Scientist: Which surface of the target does this nanobody cover? The target is a fimbrial protein from Enterobacteriaceae.

Target sequence: MRITVFLLTFLSFLSDLWAVDIPINITGTIIIPPCQINNSNPVDVDFGNIRVSELDTKEHIKVVSFPVYCPYHQGEAYVKMTGQSMTGKDNVLATNIDGLGIELYQGGEGTGNHLILGSGSSGYGYEVINALSEKNVERTTFTFTAKIYKAEGVTINSGEFSASALINIVYL

Starting nanobody: DVQLVESGGGLVQPGGSLRLSCAASESIASINLIAWYRQGPGEQRELVAVITNDGITDYADSVKGRFTISRDNAKNMVYLLMSNLRPEDTAVYYCNRDSNSPWGQGTQVTVSS

This is the structural model for those sequences.
Amino acid sequence: MRITVFLLTFLSFLSDLWAVDIPINITGTIIIPPCQINNSNPVDVDFGNIRVSELDTKEHIKVVSFPVYCPYHQGEAYVKMTGQSMTGKDNVLATNIDGLGIELYQGGEGTGNHLILGSGSSGYGYEVINALSEKNVERTTFTFTAKIYKAEGVTINSGEFSASALINIVYL
Amino acid sequence: DVQLVESGGGLVQPGGSLRLSCAASESIASINLIAWYRQGPGEQRELVAVITNDGITDYADSVKGRFTISRDNAKNMVYLLMSNLRPEDTAVYYCNRDSNSPWGQGTQVTVSS
């Protein structure tokens, strides 16, 4: 019965071909998408011409609003506005003219809530107080107030001024 | 200070059109953004359309392709052209400028079959 033993030995070699499992590794990253700001367009604010004599005697204010689209809108809203701040002023954006800055507030004129510059302790900026027309909705508007700020005791040079900042809005 | 007054609402059949008007008491050239909102019965007020002074527009997904917002600074007017109206567009429509502005009385739009 040499043929029968040879067939049993061959079947044993075939069983060794069955036992290979191939691992499948599945990975990914869960992210919270930020809000889309102004349909991905720059926000431009133009104060026009300001008389040097009026810097101390008149307020120079712009109310700035833009659409936001927040596909994720649960939890608390945070606004991160980053740019060069004036020394000792957490809501005053520096311009290229010494002593001239842009004082920033959340919401429309006269609301008084600072729009604080920077990433804050969270890295996502600061809590939105009243700058959103409605919270926890997919589509709304964001409003801030920009006011010309003149440092005390500084002579302001005439000329074109500019400042810039980056804005991001996210729900956490 | 600036007051916005809505008008142009009415009763219309499905598939019809209306043009809503938002009249400003002062020049709108200084107003960065004007928006249309709507509130259906028992519903929360929702943003419908936005226009900025730089011509940026945004629309609710439910109205894209059917509604067009425009502004005429010379006439101190903002318009909402509503086309192909549906029963779910039935609401009081409001225009407003920013998060802290008071709401007007609105204008009723009714779409009924």

Colleague: It covers the target's strands around Ser65 to Pro67 and Arg139 to Thr143, along with loops carrying Asn39, Gly108 and Asn130. Numbering runs sequentially along each chain, with no antibody scheme. Every structure and outcome here is computed, and nothing has been measured.

Scientist: The template is the best design so far, initially the starting one. What does L33Y do in CDR1?

Colleague: It scores below the template. The binder's Leu33 rests against the target's Ser65, Phe66 and Thr141, whereas tyrosine touches Ser133 and Thr141. The binder shifts, and its Asn32 loses a hydrogen bond to the backbone of the target's Ser65. The larger ring seems hard to accommodate in this template.

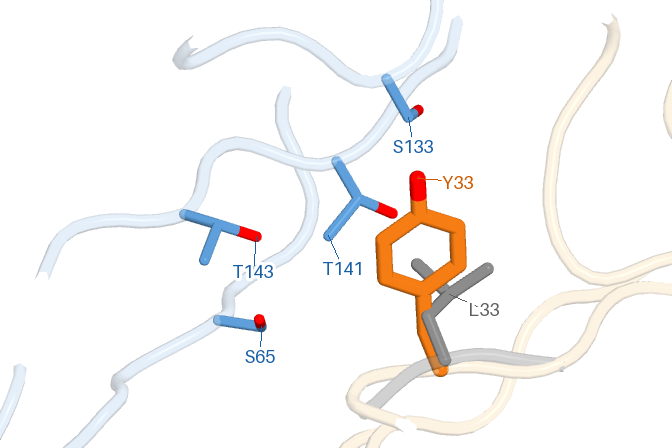
L33Y near target Ser65, Ser133, Thr141 and Thr143, with the old binder overlaid on the new pose, the old side chain gray, the new one orange and target residues blue. Each close-up shows one of several predicted models, with close polar atoms joined by dashes; the text follows the consensus of the predictions, so the two can differ.

Scientist: And L33V+V50A+D54E?

Colleague: Predicted affinity decreases. Valine at 33 no longer reaches the target's Phe66, and alanine at 50 in CDR2 only grazes the target's Pro67. Position 54 makes no lasting contact either way. Thinner hydrophobic packing is a plausible cause, though the mutations can't be separated.

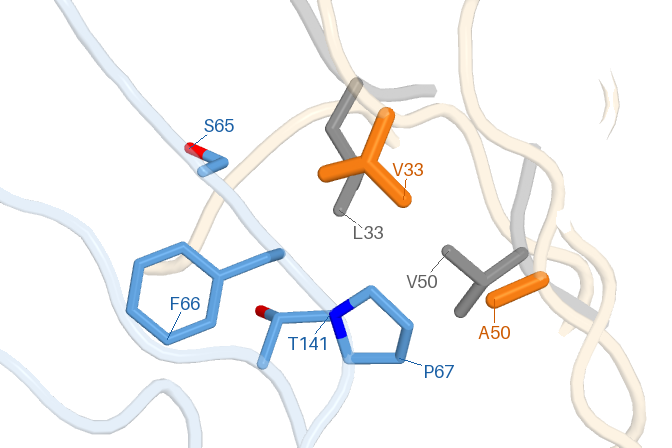
L33V and V50A near target Ser65, Phe66, Pro67 and Thr141.

Scientist: What about R97T in CDR3?

Colleague: That is expected to hurt. Arg97 only brushes the target's Val63 and Ser65, and threonine loses even that. Its neighbors Asp98 and Ser99 also lose contacts with the target's Thr143 and Asn130, respectively, so arginine may help position the loop.

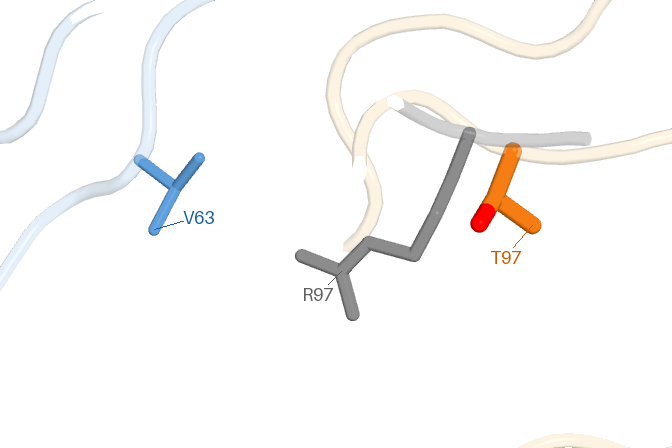
R97T near target Val63.

Scientist: How does A29S+I34L+D58S fare?

Colleague: It scores far below the template, and no reliable binding arrangement emerges. Ala29 and Ile34 in CDR1 make no stable target contact, but Asp58 in CDR2 lies against the target's Pro67 and forms a salt bridge with its Arg139. Losing that charge is the obvious suspect, although this trial doesn't isolate it.

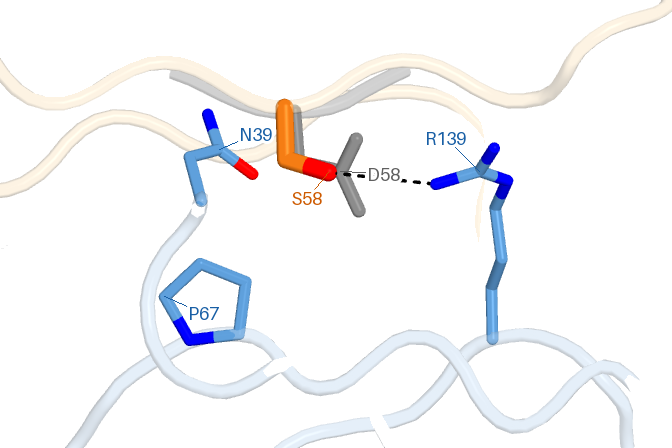
D58S near target Asn39, Pro67 and Arg139.

Scientist: And S99G in CDR3?

Colleague: It scores about level with the template, which stays. Ser99 hydrogen-bonds to the backbone of the target's Asn130 and touches its Ser133, while glycine keeps neither contact. The backbone of the binder's Asp98 gains a hydrogen bond to Ser133, perhaps offsetting the losses.

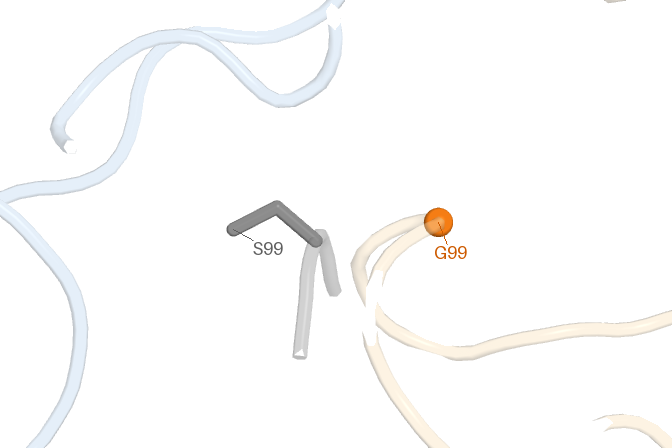
S99G, with the old binder overlaid on the new pose.

Scientist: What happens with Y59N in CDR2?

Colleague: Predicted affinity decreases. The backbone of Tyr59 hydrogen-bonds to the target's Arg139, which asparagine scarcely reaches. The aromatic side chain may help hold that backbone in place.

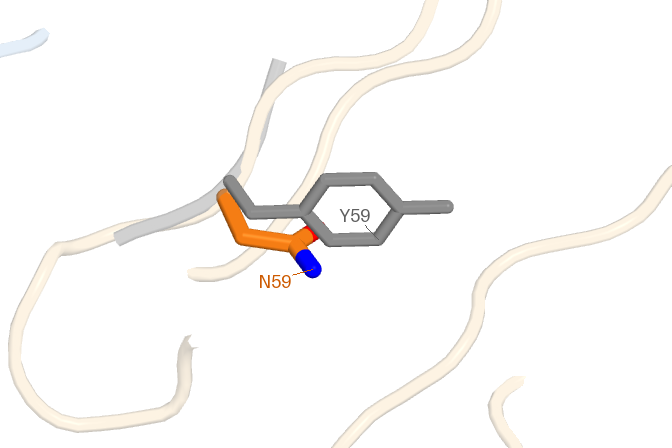
Close-up of Y59N.

Scientist: How about S99A?

Colleague: It scores above the template and replaces it. Alanine gives up serine's contacts but nestles against the target's Ala131 and Leu132, and its backbone hydrogen-bonds to the target's Thr143. The binder's framework Tyr37 gains hydrogen bonds to the target's Ser133 and Thr141, and its Asn100 gains one to the backbone of Asn130. A methyl group seems to suit this nonpolar spot, offering packing that glycine lacks without serine's polar hydroxyl.

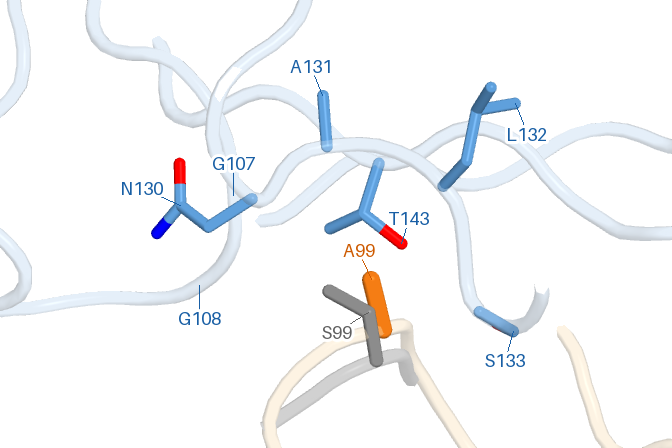
S99A near target Gly108, Asn130, Ala131, Leu132, Ser133 and Thr143.

Scientist: With Ala99 in the template, what does D58H do?

Colleague: It is expected to hurt badly, leaving the binder's placement uncertain. Asp58 sits against the target's Asn39 and Pro67 while pairing with its Arg139. Histidine is bulkier and has no negative charge. Both it and the earlier serine remove the carboxylate, which suggests that the salt bridge matters.

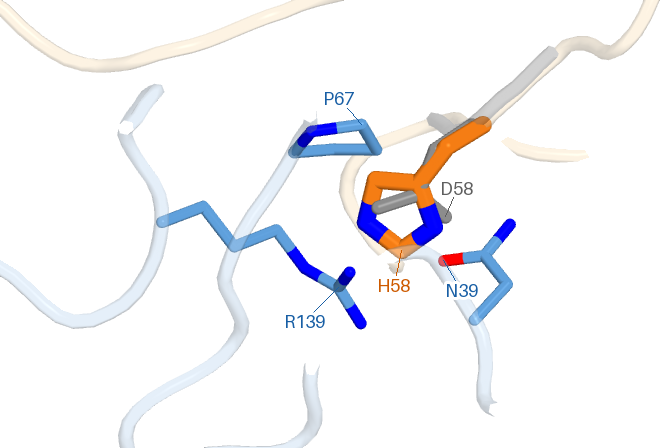
D58H overlaid on the earlier design's pose, near target Asn39, Pro67 and Arg139.

Scientist: And L33I?

Colleague: It scores below the template. Isoleucine meets the same target residues as leucine, Ser65, Phe66 and Thr141, so the contacts don't explain the drop. Branching next to the backbone might fit less comfortably.

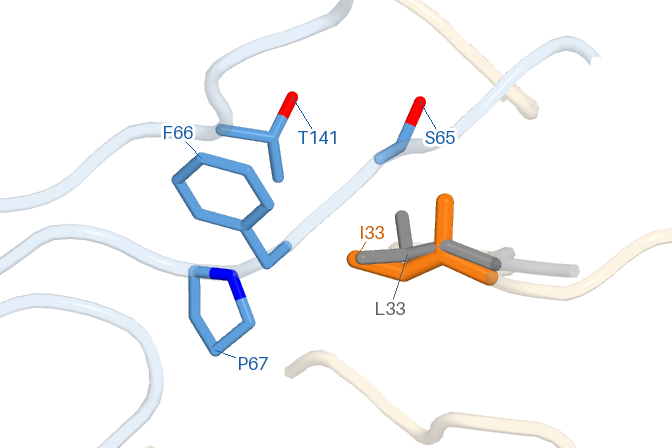
L33I near target Ser65, Phe66, Pro67 and Thr141.

Scientist: What about T57L in CDR2?

Colleague: Predicted affinity increases, and Leu57 joins the template. Both residues use their backbone to hydrogen-bond to the target's Asn39. With that contact unchanged, the reason for the gain is unclear.

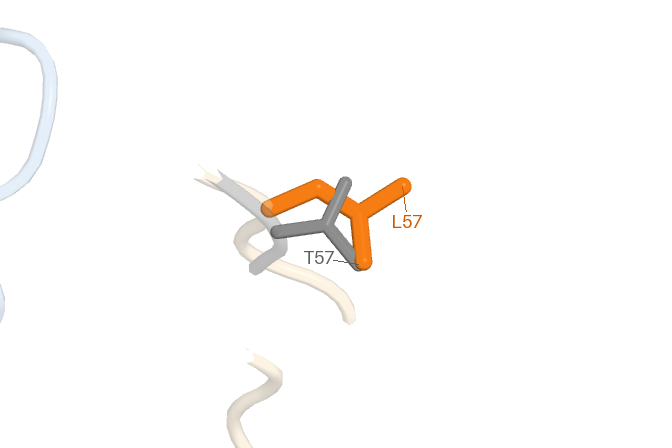
Close-up of T57L.

Scientist: How does A29L+L33Y+D54G do?

Colleague: It scores above the template, so all three mutations carry forward. Tyr33 keeps leucine's contacts with the target's Ser65, Phe66 and Thr141 and adds a hydrogen bond to Thr141. Gly54 removes a negative charge close to the target's Asp44, plausibly easing repulsion. Position 29 still has no lasting contact.

The binder's framework also engages more: Gln44 meets the target's Val137, Arg45 meets its Glu134, and Leu47 forms a backbone-to-backbone hydrogen bond with its Arg139. Meanwhile, the binder's Asn32, Val50 and Ile56 lose contacts. No single mutation can take the credit, and since L33Y alone scored below the starting design, tyrosine's value apparently depends on its surroundings.

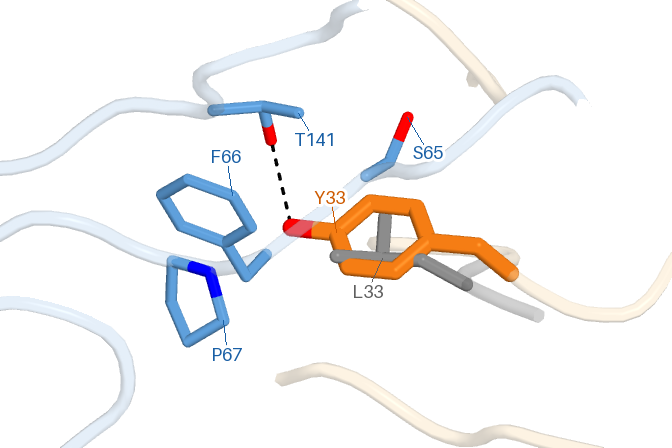
L33Y near target Ser65, Phe66, Pro67 and Thr141.

Scientist: What does Y33F do to this template?

Colleague: Predicted affinity decreases sharply, and the complex has no dependable arrangement. Phenylalanine keeps the ring but lacks the hydroxyl, which points to tyrosine's hydrogen bond with the target's Thr141 as important in this template.

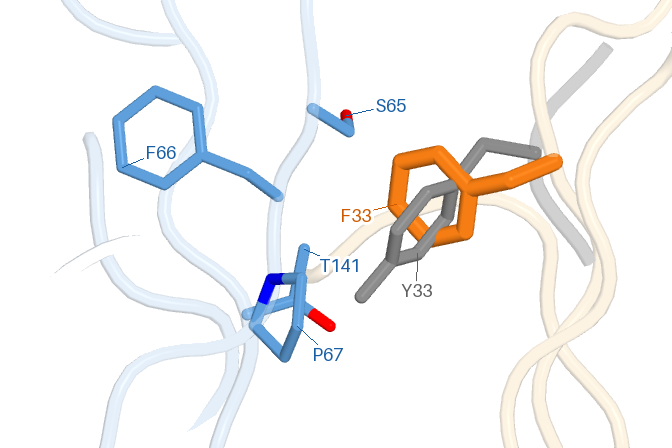
Y33F overlaid on the earlier design's pose, near target Ser65, Phe66, Pro67 and Thr141.

Scientist: And Y33F+D98N+A99G?

Colleague: The combination scores far below the template, again with uncertain placement. Besides dropping the hydroxyl, it neutralizes Asp98, which lies against the target's Val63 and Thr143, and removes the Ala99 methyl beside the target's Ala131. Y33F alone already causes a large drop, so this says little about the other two.

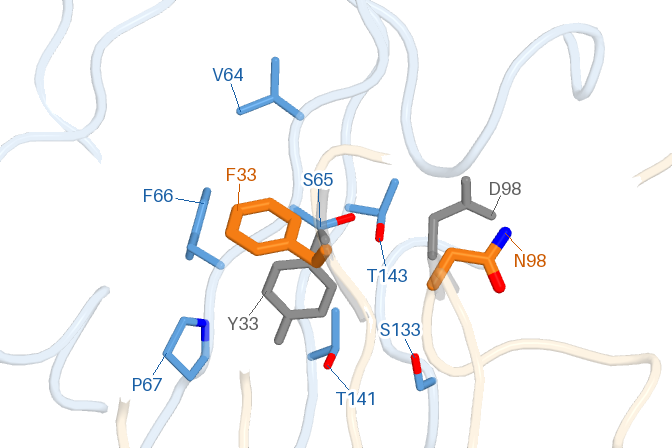
Y33F and D98N overlaid on the earlier design's pose, near target Ser65, Phe66, Ser133, Thr141 and Thr143.

Scientist: What about N100S in CDR3?

Colleague: It is expected to hurt greatly. Asn100 hydrogen-bonds to the backbone of the target's Gly108 and Asn130 and touches its Thr111. With serine, the model finds no convincing placement. The shorter side chain probably can't bridge those loops as the amide does.

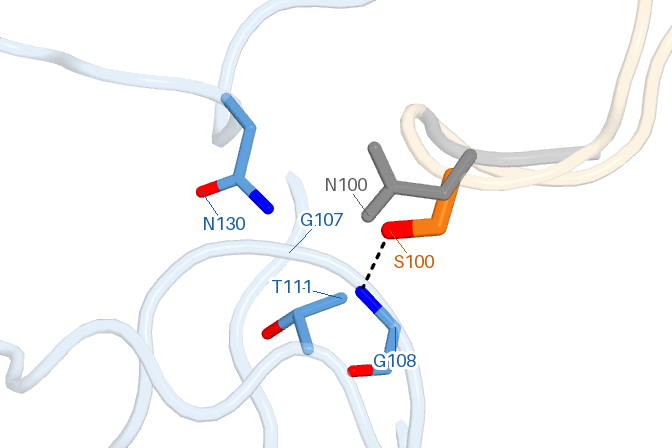
N100S near target Gly107, Gly108, Thr111 and Asn130.

Scientist: And L57T?

Colleague: It scores far below the template, with no trustworthy binding arrangement. Besides its backbone hydrogen bond to the target's Asn39, Leu57 now rests on the target's Pro67, which the binder's Val50 has stopped covering. Threonine was tolerated in earlier templates, so this one may rely more on leucine's hydrophobic reach.

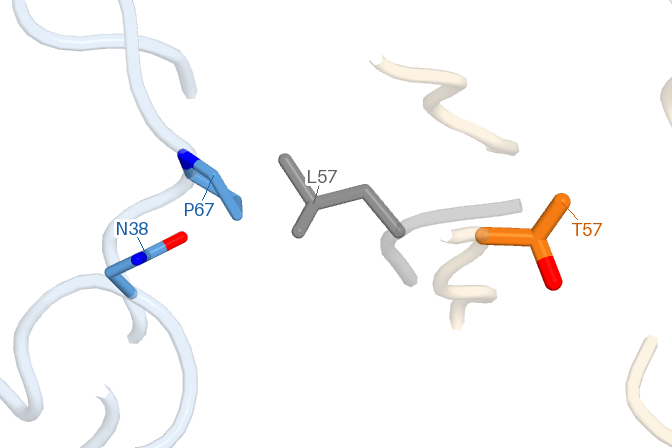
L57T near target Asn38 and Pro67.

Scientist: Which design comes out best overall?

Colleague: The one carrying A29L+L33Y+D54G+T57L+S99A. It scores far above the start, and its interface is predicted with confidence.

Its sequence: DVQLVESGGGLVQPGGSLRLSCAASESILSINYIAWYRQGPGEQRELVAVITNGGILDYADSVKGRFTISRDNAKNMVYLLMSNLRPEDTAVYYCNRDANSPWGQGTQVTVSS

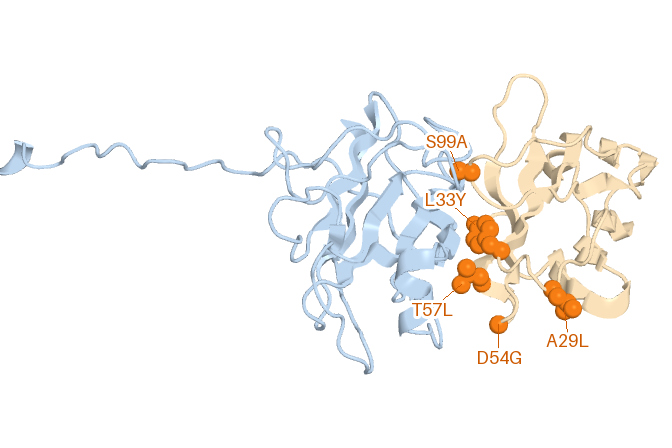
The whole final complex, with the target pale blue, the binder pale orange and side chains that differ from the start as orange spheres.

Scientist: So what does this target want from a binder?

Colleague: The predictions favor an aspartate at binder position 58 facing the target's Arg139, a leucine at 57 beside its Pro67, and a small nonpolar alanine at 99 against its Ala131. They favor asparagine at 100 to bridge the target's loop backbones. At 33 they favor tyrosine bonding to the target's Thr141, though only as seen alongside Leu29, Gly54, Leu57 and Ala99.

The binder's framework contributes too. Tyr37 bonds to the target's Thr141, Gln44 and Leu47 bond to the target's backbone, and Arg45 and Asp61 form salt bridges with its Glu134 and Arg139, respectively, although no trial varies these positions.

The predictions argue against removing the charge at 58, shortening 57 or 100, dropping the hydroxyl of Tyr33, or putting isoleucine there. Arg97 and Tyr59 also appear worth keeping, even though their side chains make little direct contact with the target.